The surface this antibody Fv covers is a patch of helices and adjoining loops on an Escherichia coli protein from the adhesin biosynthesis transcription regulatory family. It mixes charged side chains, histidines, hydrophobic groups and exposed backbone. All the structures here are modeled, so every effect on binding is a prediction, never a measurement.

The target sequence: MVYNEIKTLPWDYYDRAGSMSHEHFMFLISLSAINSKKVIHALEGYFVHGLSRKEICMQYDISQGYLSISLRKIKKVNHAISNLVHFYIKASCKDVDNLT

The starting design: VH: DVQLQESGPSLVKPSQTLSLTCSVTGDSVSAYTWSWIRKFPGNRLEYMGYVRINGSAYYNPSLKSRISITRDTSKNQYYLDLNSVTTEDTATYYCANGVLVYWGQGTLVTVSA VL: DIVLTQSPATLSVTPGNSVSLSCRASQSVDDLLHWYQQKSHESPRLLIKAASKRLSGIPSRFSGSGSGTDFTLSINSVETEDFGMYFCQQYYSSLWTFGGGTKLEIK

A model of the two together, with the target as the first chain:
Amino acid sequence: MVYNEIKTLPWDYYDRAGSMSHEHFMFLISLSAINSKKVIHALEGYFVHGLSRKEICMQYDISQGYLSISLRKIKKVNHAISNLVHFYIKASCKDVDNLT
Amino acid sequence: DVQLQESGPSLVKPSQTLSLTCSVTGDSVSAYTWSWIRKFPGNRLEYMGYVRINGSAYYNPSLKSRISITRDTSKNQYYLDLNSVTTEDTATYYCANGVLVYWGQGTLVTVSA
Amino acid sequence: DIVLTQSPATLSVTPGNSVSLSCRASQSVDDLLHWYQQKSHESPRLLIKAASKRLSGIPSRFSGSGSGTDFTLSINSVETEDFGMYFCQQYYSSLWTFGGGTKLEIK
């Protein structure tokens, strides 16, 4: 049996614009208290499409301050989940190999 | 105000690579997302893809194997490369900002033997 | 892909009359829909963002309505400068798509 090496991303990789798939983002939304469609669309613009904060504020009519608060909520949820990964993933005694 | 200008060849032969440049003035290419759109004969518009602030790109899945969108922040330009073109790639090509508010004037590229 | 179907394909109107242009989405796009005008030999011009929000400098005779799957661009008292192509565009999904357009022409 050949084991694949597990690669780790920087702790803040998913904090960056355009870092998430739609599926990943929607999972985080489902675990958050965020219910506003406008806010959800604005956050998707940041995390999935990778639009700048200025572009998001123009396109979705959200203030910079409110966008900042909303971004932090998703980052906190993602970081909390990231800290739990060790409880669910087992690696072999051999080298950790590539994962997506 | 932001201004965009397409440049490149107007005629490309089948199987070659179509390469276009968008020159941006009035703002920094590194500060925003930037898009390529094309309009086919018959007025159908297709969103081709964009380059993100972090330099990565998103591509229309229908073009994914053939398209590359890149940028050069020192020249304040971004680029479209479309490989292996056919006559079906004949279109007017537009550059635009990431939210499609500022558009270039468009450049017609004809793919013909 | 989210398909946007615009109807009619061509709309002939006498200046001074009012018209409505339809855009229907294959699935809900909420209110994340733009309307563009494109005149001959020009690039597209954004008229309406978020289904109903007219941009600064756009004449008040233009208005947009709808949400979900059905959207309408209305032009009250069409002027000769309004003739040209009109496109809807959704920005709901990862791949942004355009409608096939409606040509507004003089009757």

HC and LC denote the binder's heavy and light chains, each numbered sequentially. At the outset, HC lies along target His49 through Gln59 and reaches Ala17, while LC meets target Lys37, His41, His49 and Met58 through Asp61. The starting design is our current lead until something beats it.

## Trial 1

HC R52I with LC L32N and Y91T is far inferior by the score. In the current lead, HC Arg52 hydrogen-bonds to the target His49 backbone, LC Leu32 rests against target His41 and Tyr60, and LC Tyr91 against Gln59 and Tyr60. The variant has no reliable pose. Shrinking both LC side chains may leave that surface poorly covered.

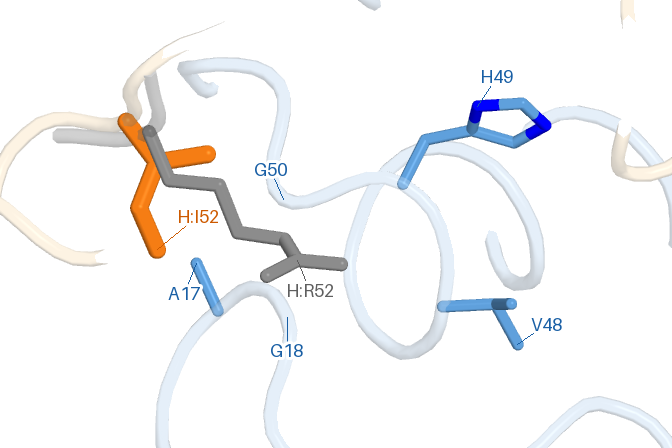
HC R52I is overlaid on the earlier pose near target Val48, His49 and Gly50, with the old side chain gray, the new orange and the target blue. Throughout, dashed lines are the polar contacts of just the one model drawn; a bond that most other predictions lack is treated as absent in the text.

## Trial 2

Combining HC T33F with LC D30E, S94D and W96Y gives a far inferior score. No dependable pose emerges. Phenylalanine may crowd target Leu51, where HC Thr33 sits, and the longer glutamate may disturb LC Asp30's bonds to target Lys37 and His41, but neither idea is tested alone.

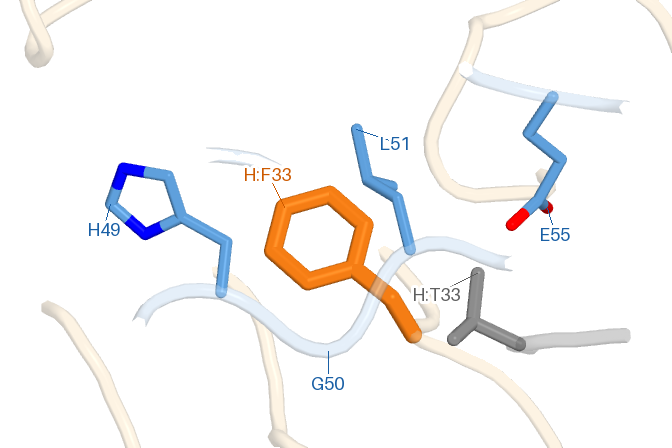
HC T33F is shown beside target Leu51 and Glu55.

## Trial 3

LC L32I, on its own, is far inferior by the score. This CDR-L1 leucine contacts target His41 and Tyr60, and with isoleucine the complex cannot be placed confidently. Isoleucine branches closer to the backbone, which may alter the fit, though the contacts do not explain so large an effect.

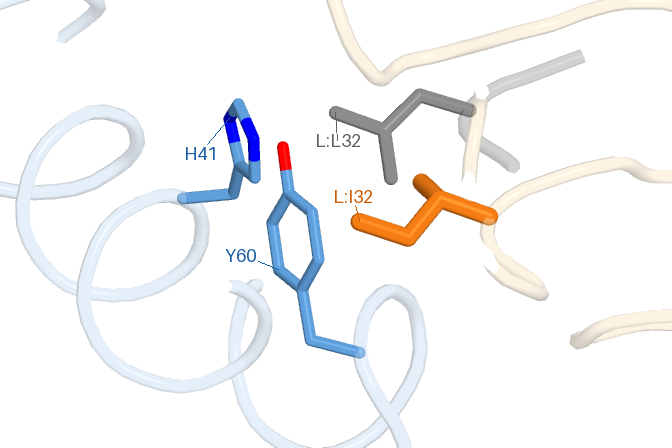
LC L32I appears with target His41 and Tyr60.

## Trial 4

LC K49L, Y91S and Y92Q together are far inferior by the score. Framework Lys49 pairs with target Asp61 and hydrogen-bonds to the Met58 backbone, which leucine cannot do. The CDR-L3 tyrosines cover target His41, Gln59 and Tyr60. Losing a charge and both rings plausibly explains why the pose becomes uncertain.

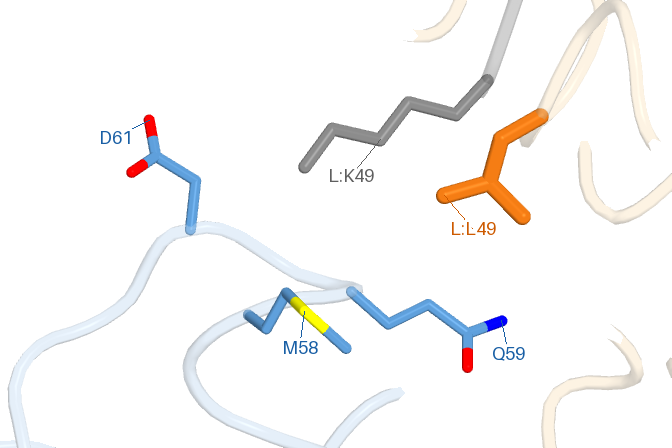
LC K49L is shown near target Met58, Gln59 and Asp61.

## Trial 5

HC Y32V, Y50W and V99I, joined by LC L32I, prove inferior by the score. HC Val32 trades target Lys54 for Ser52, while Ile99 keeps valine's partners. HC Trp50 retains the hydrogen bond to the target His49 backbone but loses the one to its side chain. LC Ile32 holds target His41 without Tyr60, so it can support a pose in this setting. HC Arg52 and Asn54 also lose hydrogen bonds, and extra packing on target Met58 apparently fails to compensate.

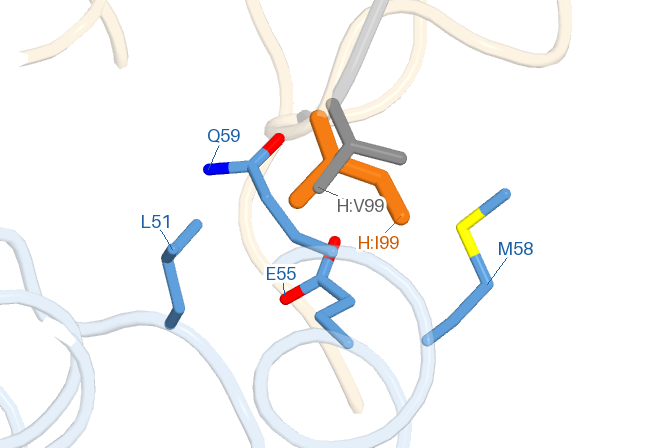
HC V99I sits among target Leu51, Glu55, Met58 and Gln59.

## Trial 6

With HC R52Y and LC L32M and Y92N, the design is far inferior by the score. A rigid ring replaces the arginine beside target Gly50, and both LC residues packed against target His41 change. Without a trustworthy pose, we cannot tell which matters.

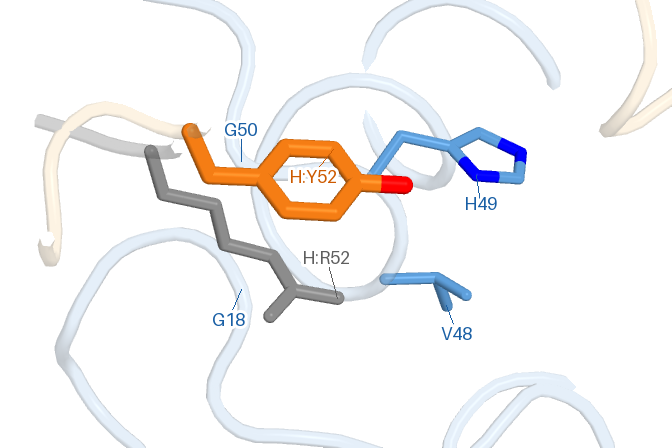
HC R52Y is drawn near target Val48, His49 and Gly50.

## Trial 7

HC R52K plus LC L32D, Y91F and S94R comes out far inferior by the score. The model finds no convincing pose. Lysine and phenylalanine are conservative changes, whereas LC Asp32 puts a charge where leucine meets target His41 and Tyr60. That is a plausible culprit, but an unproven one.

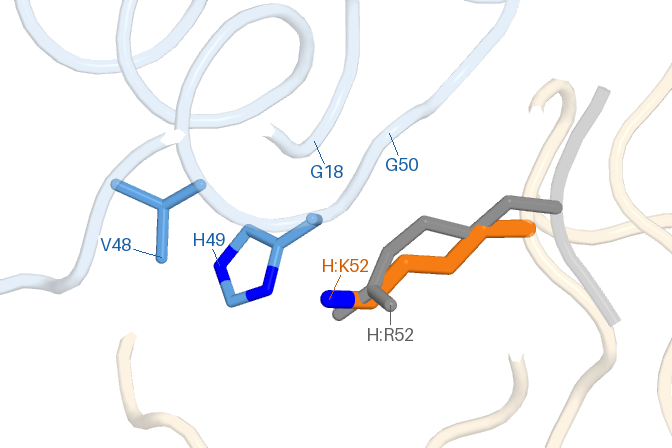
HC R52K appears next to target Val48, His49 and Gly50.

## Trial 8

HC R52T alone is about level by the score, and the current lead stays. Threonine keeps the contact with target Gly50 but gives up the hydrogen bond to the His49 backbone. That bond, and the positive charge, therefore seem dispensable here.

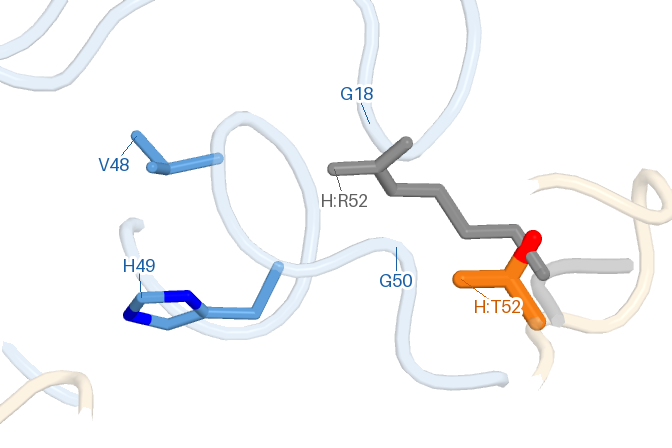
HC R52T is shown with target His49 and Gly50.

## Trial 9

HC I53L with LC Y91F and W96Y is superior by the score and becomes the current lead. HC Leu53 adds target Leu51 to its contact with Ser52. LC Phe91 still covers target Gln59 and Tyr60, suggesting that the ring suffices without a hydroxyl. LC Tyr96 leaves target His49 and only grazes Gln59.

Elsewhere, the HC Gly98 backbone bonds to target Glu55, and HC Val101 and Tyr102 settle against Met58, while HC Asn54 loses its bond to Ala17. The benefit may come from this closer CDR-H3 fit, and no single substitution can claim it.

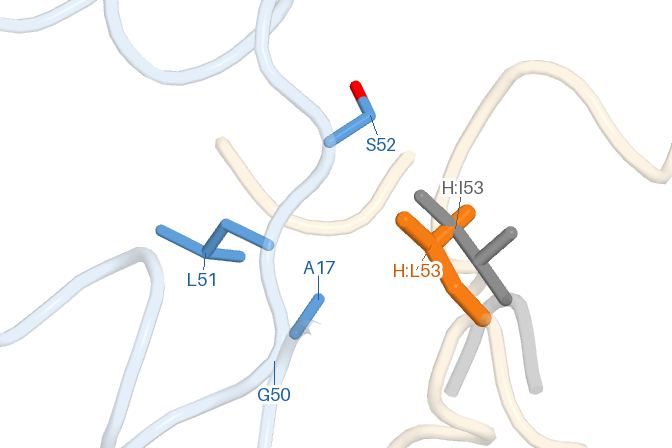
HC I53L lies beside target Leu51 and Ser52.

## Trial 10

HC L53F, N97H and V99N with LC Y96R are far inferior by the score. HC Phe53 leaves target Leu51 and Ser52 for Arg16 through Gly18. HC His97 and Asn99 both engage target Glu55, but Asn99 loses valine's contacts with Leu51 and Gln59, and LC Arg96 merely brushes His49 and Leu51. HC Thr33 also loses target Leu51, and HC Tyr50 its bond to the His49 backbone. Uncovering the hydrophobic Leu51 is a likely cost.

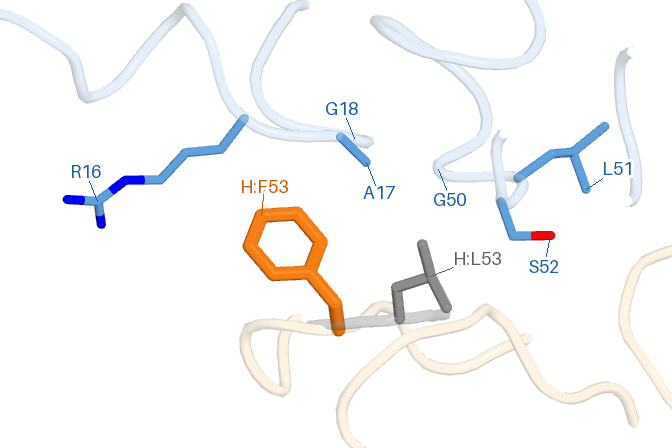
HC L53F is drawn with target Arg16, Ala17, Gly18, Leu51 and Ser52.

## Trial 11

The combination of HC A31S and L53I with LC L32V and S93T is inferior by the score. HC Ser31 loses a backbone hydrogen bond to target Ser52, and HC Ile53 and Val99 both lose Leu51. LC Val32 swaps target His41 for Lys38, while Thr93 hardly reaches His41. A new salt bridge from LC Asp31 to target Lys38 seems insufficient, since HC Tyr50 and Gly98 also lose hydrogen bonds.

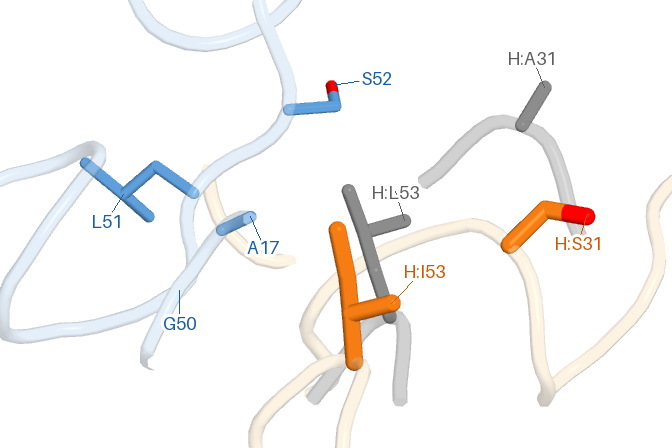
HC L53I and A31S appear near target Leu51 and Ser52.

## Trial 12

A single substitution, LC S94Q, is superior by the score and is carried forward. Serine scarcely reaches target His49, whereas the longer glutamine lies against it, perhaps restoring coverage once supplied by LC Trp96. The gain comes even though HC Leu53 loses contact with target Leu51.

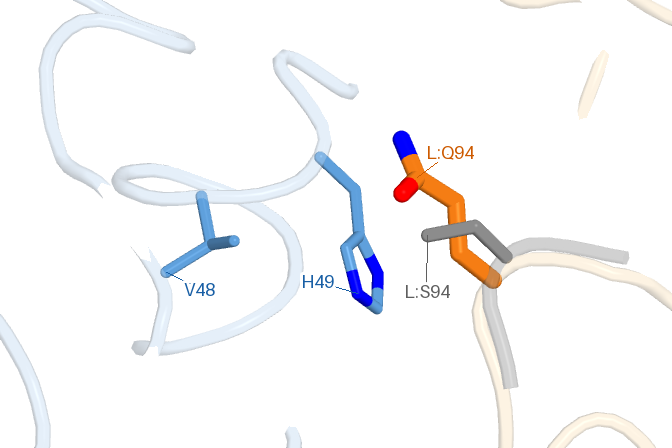
LC S94Q is shown beside target Val48 and His49.

## Trial 13

LC L32T leaves the score essentially unchanged, so the current lead keeps leucine. Both residues contact target His41 here, although the variant loses the bond from HC Ala31 to target Ser52 and the salt bridge from LC Lys53 to Asp61. Threonine branches like isoleucine, so branching alone seems not to explain trial 3.

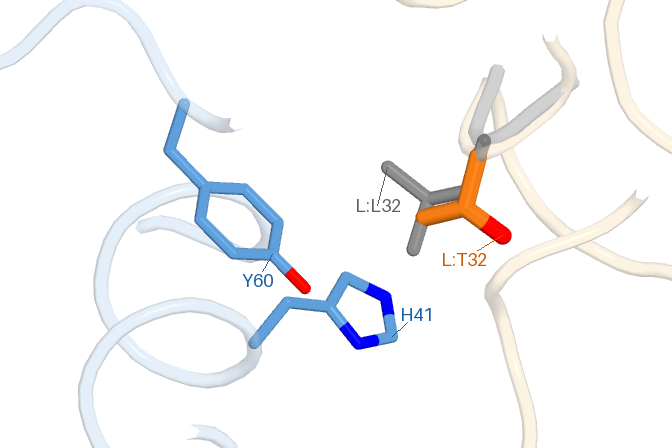
LC L32T appears alongside target His41 and Tyr60.

## Trial 14

HC R52H with LC D30W, K49Y and Q94L is far inferior by the score. No credible pose remains. Aromatic rings replace the LC charges that pair with target Lys37 and Asp61, and the glutamine against His49 goes too. Losing both salt bridges is a reasonable, though unconfirmed, explanation.

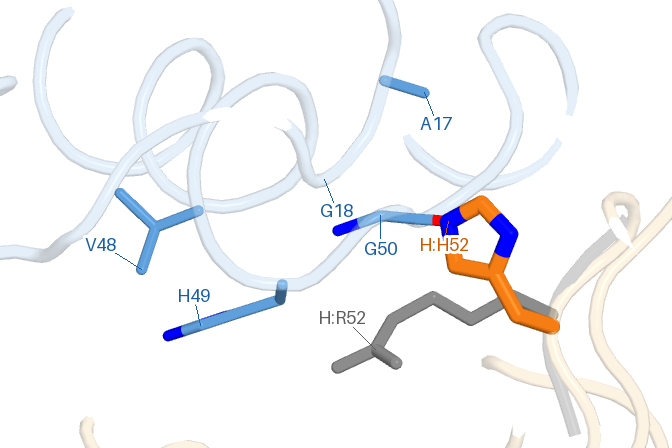
HC R52H is overlaid on the earlier pose near target Val48, His49 and Gly50.

## Trial 15

HC T33A, R52K and S56D with LC K53T are superior by the score, and all are kept. HC Ala33 loses threonine's side-chain bond to target Glu55 but preserves the backbone bond and the Leu51 contact. HC Lys52 bonds to the target Val48 backbone instead of His49's, and lies along His49 and Gly50. HC Asp56 makes no lasting contact.

Salt bridges from LC Lys53 to target Asp61 and from HC Asp27 to Lys54 disappear. However, HC Leu53 now meets target Ala17 and bonds backbone to backbone with Gly50, while HC Asn54 bonds to the Gly18 backbone. A better-seated CDR-H2 may account for the group's gain.

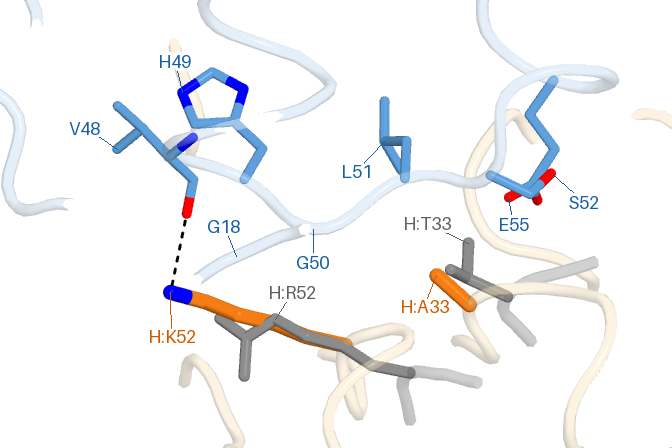
HC T33A and R52K are shown with target Val48 through Ser52 and Glu55.

## What the target asks for

The design from trial 15 is the overall best, far superior to the start by the score, with a confidently predicted interface. It carries HC T33A, R52K, I53L and S56D, and LC K53T, Y91F, S94Q and W96Y.

The final sequence: VH: DVQLQESGPSLVKPSQTLSLTCSVTGDSVSAYAWSWIRKFPGNRLEYMGYVKLNGDAYYNPSLKSRISITRDTSKNQYYLDLNSVTTEDTATYYCANGVLVYWGQGTLVTVSA VL: DIVLTQSPATLSVTPGNSVSLSCRASQSVDDLLHWYQQKSHESPRLLIKAASTRLSGIPSRFSGSGSGTDFTLSINSVETEDFGMYFCQQFYSQLYTFGGGTKLEIK

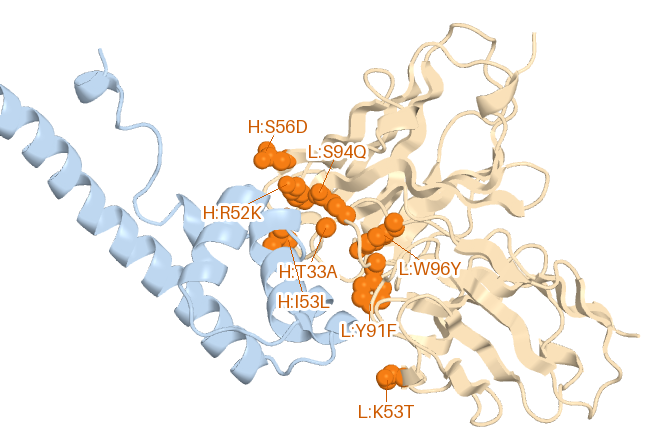
The final complex shows the target in pale blue, the binder in pale orange and the changed side chains as orange spheres.

The predictions favor compact hydrophobic side chains at HC 33 and 99 over target Leu51, with backbone hydrogen bonds securing Glu55 and HC Val101 covering Met58. Around target His49, they favor HC Tyr50 and the reach of LC Gln94. HC 52 tolerates arginine, threonine or lysine, and HC Leu53 and Asn54 engage the neighboring target loops.

Over target His41, Gln59 and Tyr60, they favor rings at LC 91 and 92, with leucine, or in the later setting threonine, at LC 32. LC Asp30 and Lys49 supply charges opposite target Lys37 and Asp61, while LC Lys53 appears expendable.

The predictions argue against isoleucine at LC 32. More tentatively, because these changes come only in groups, they discourage bulk at HC 33, a polar residue at HC 99, and removing the LC 91 and 92 rings or the LC 30 and 49 charges.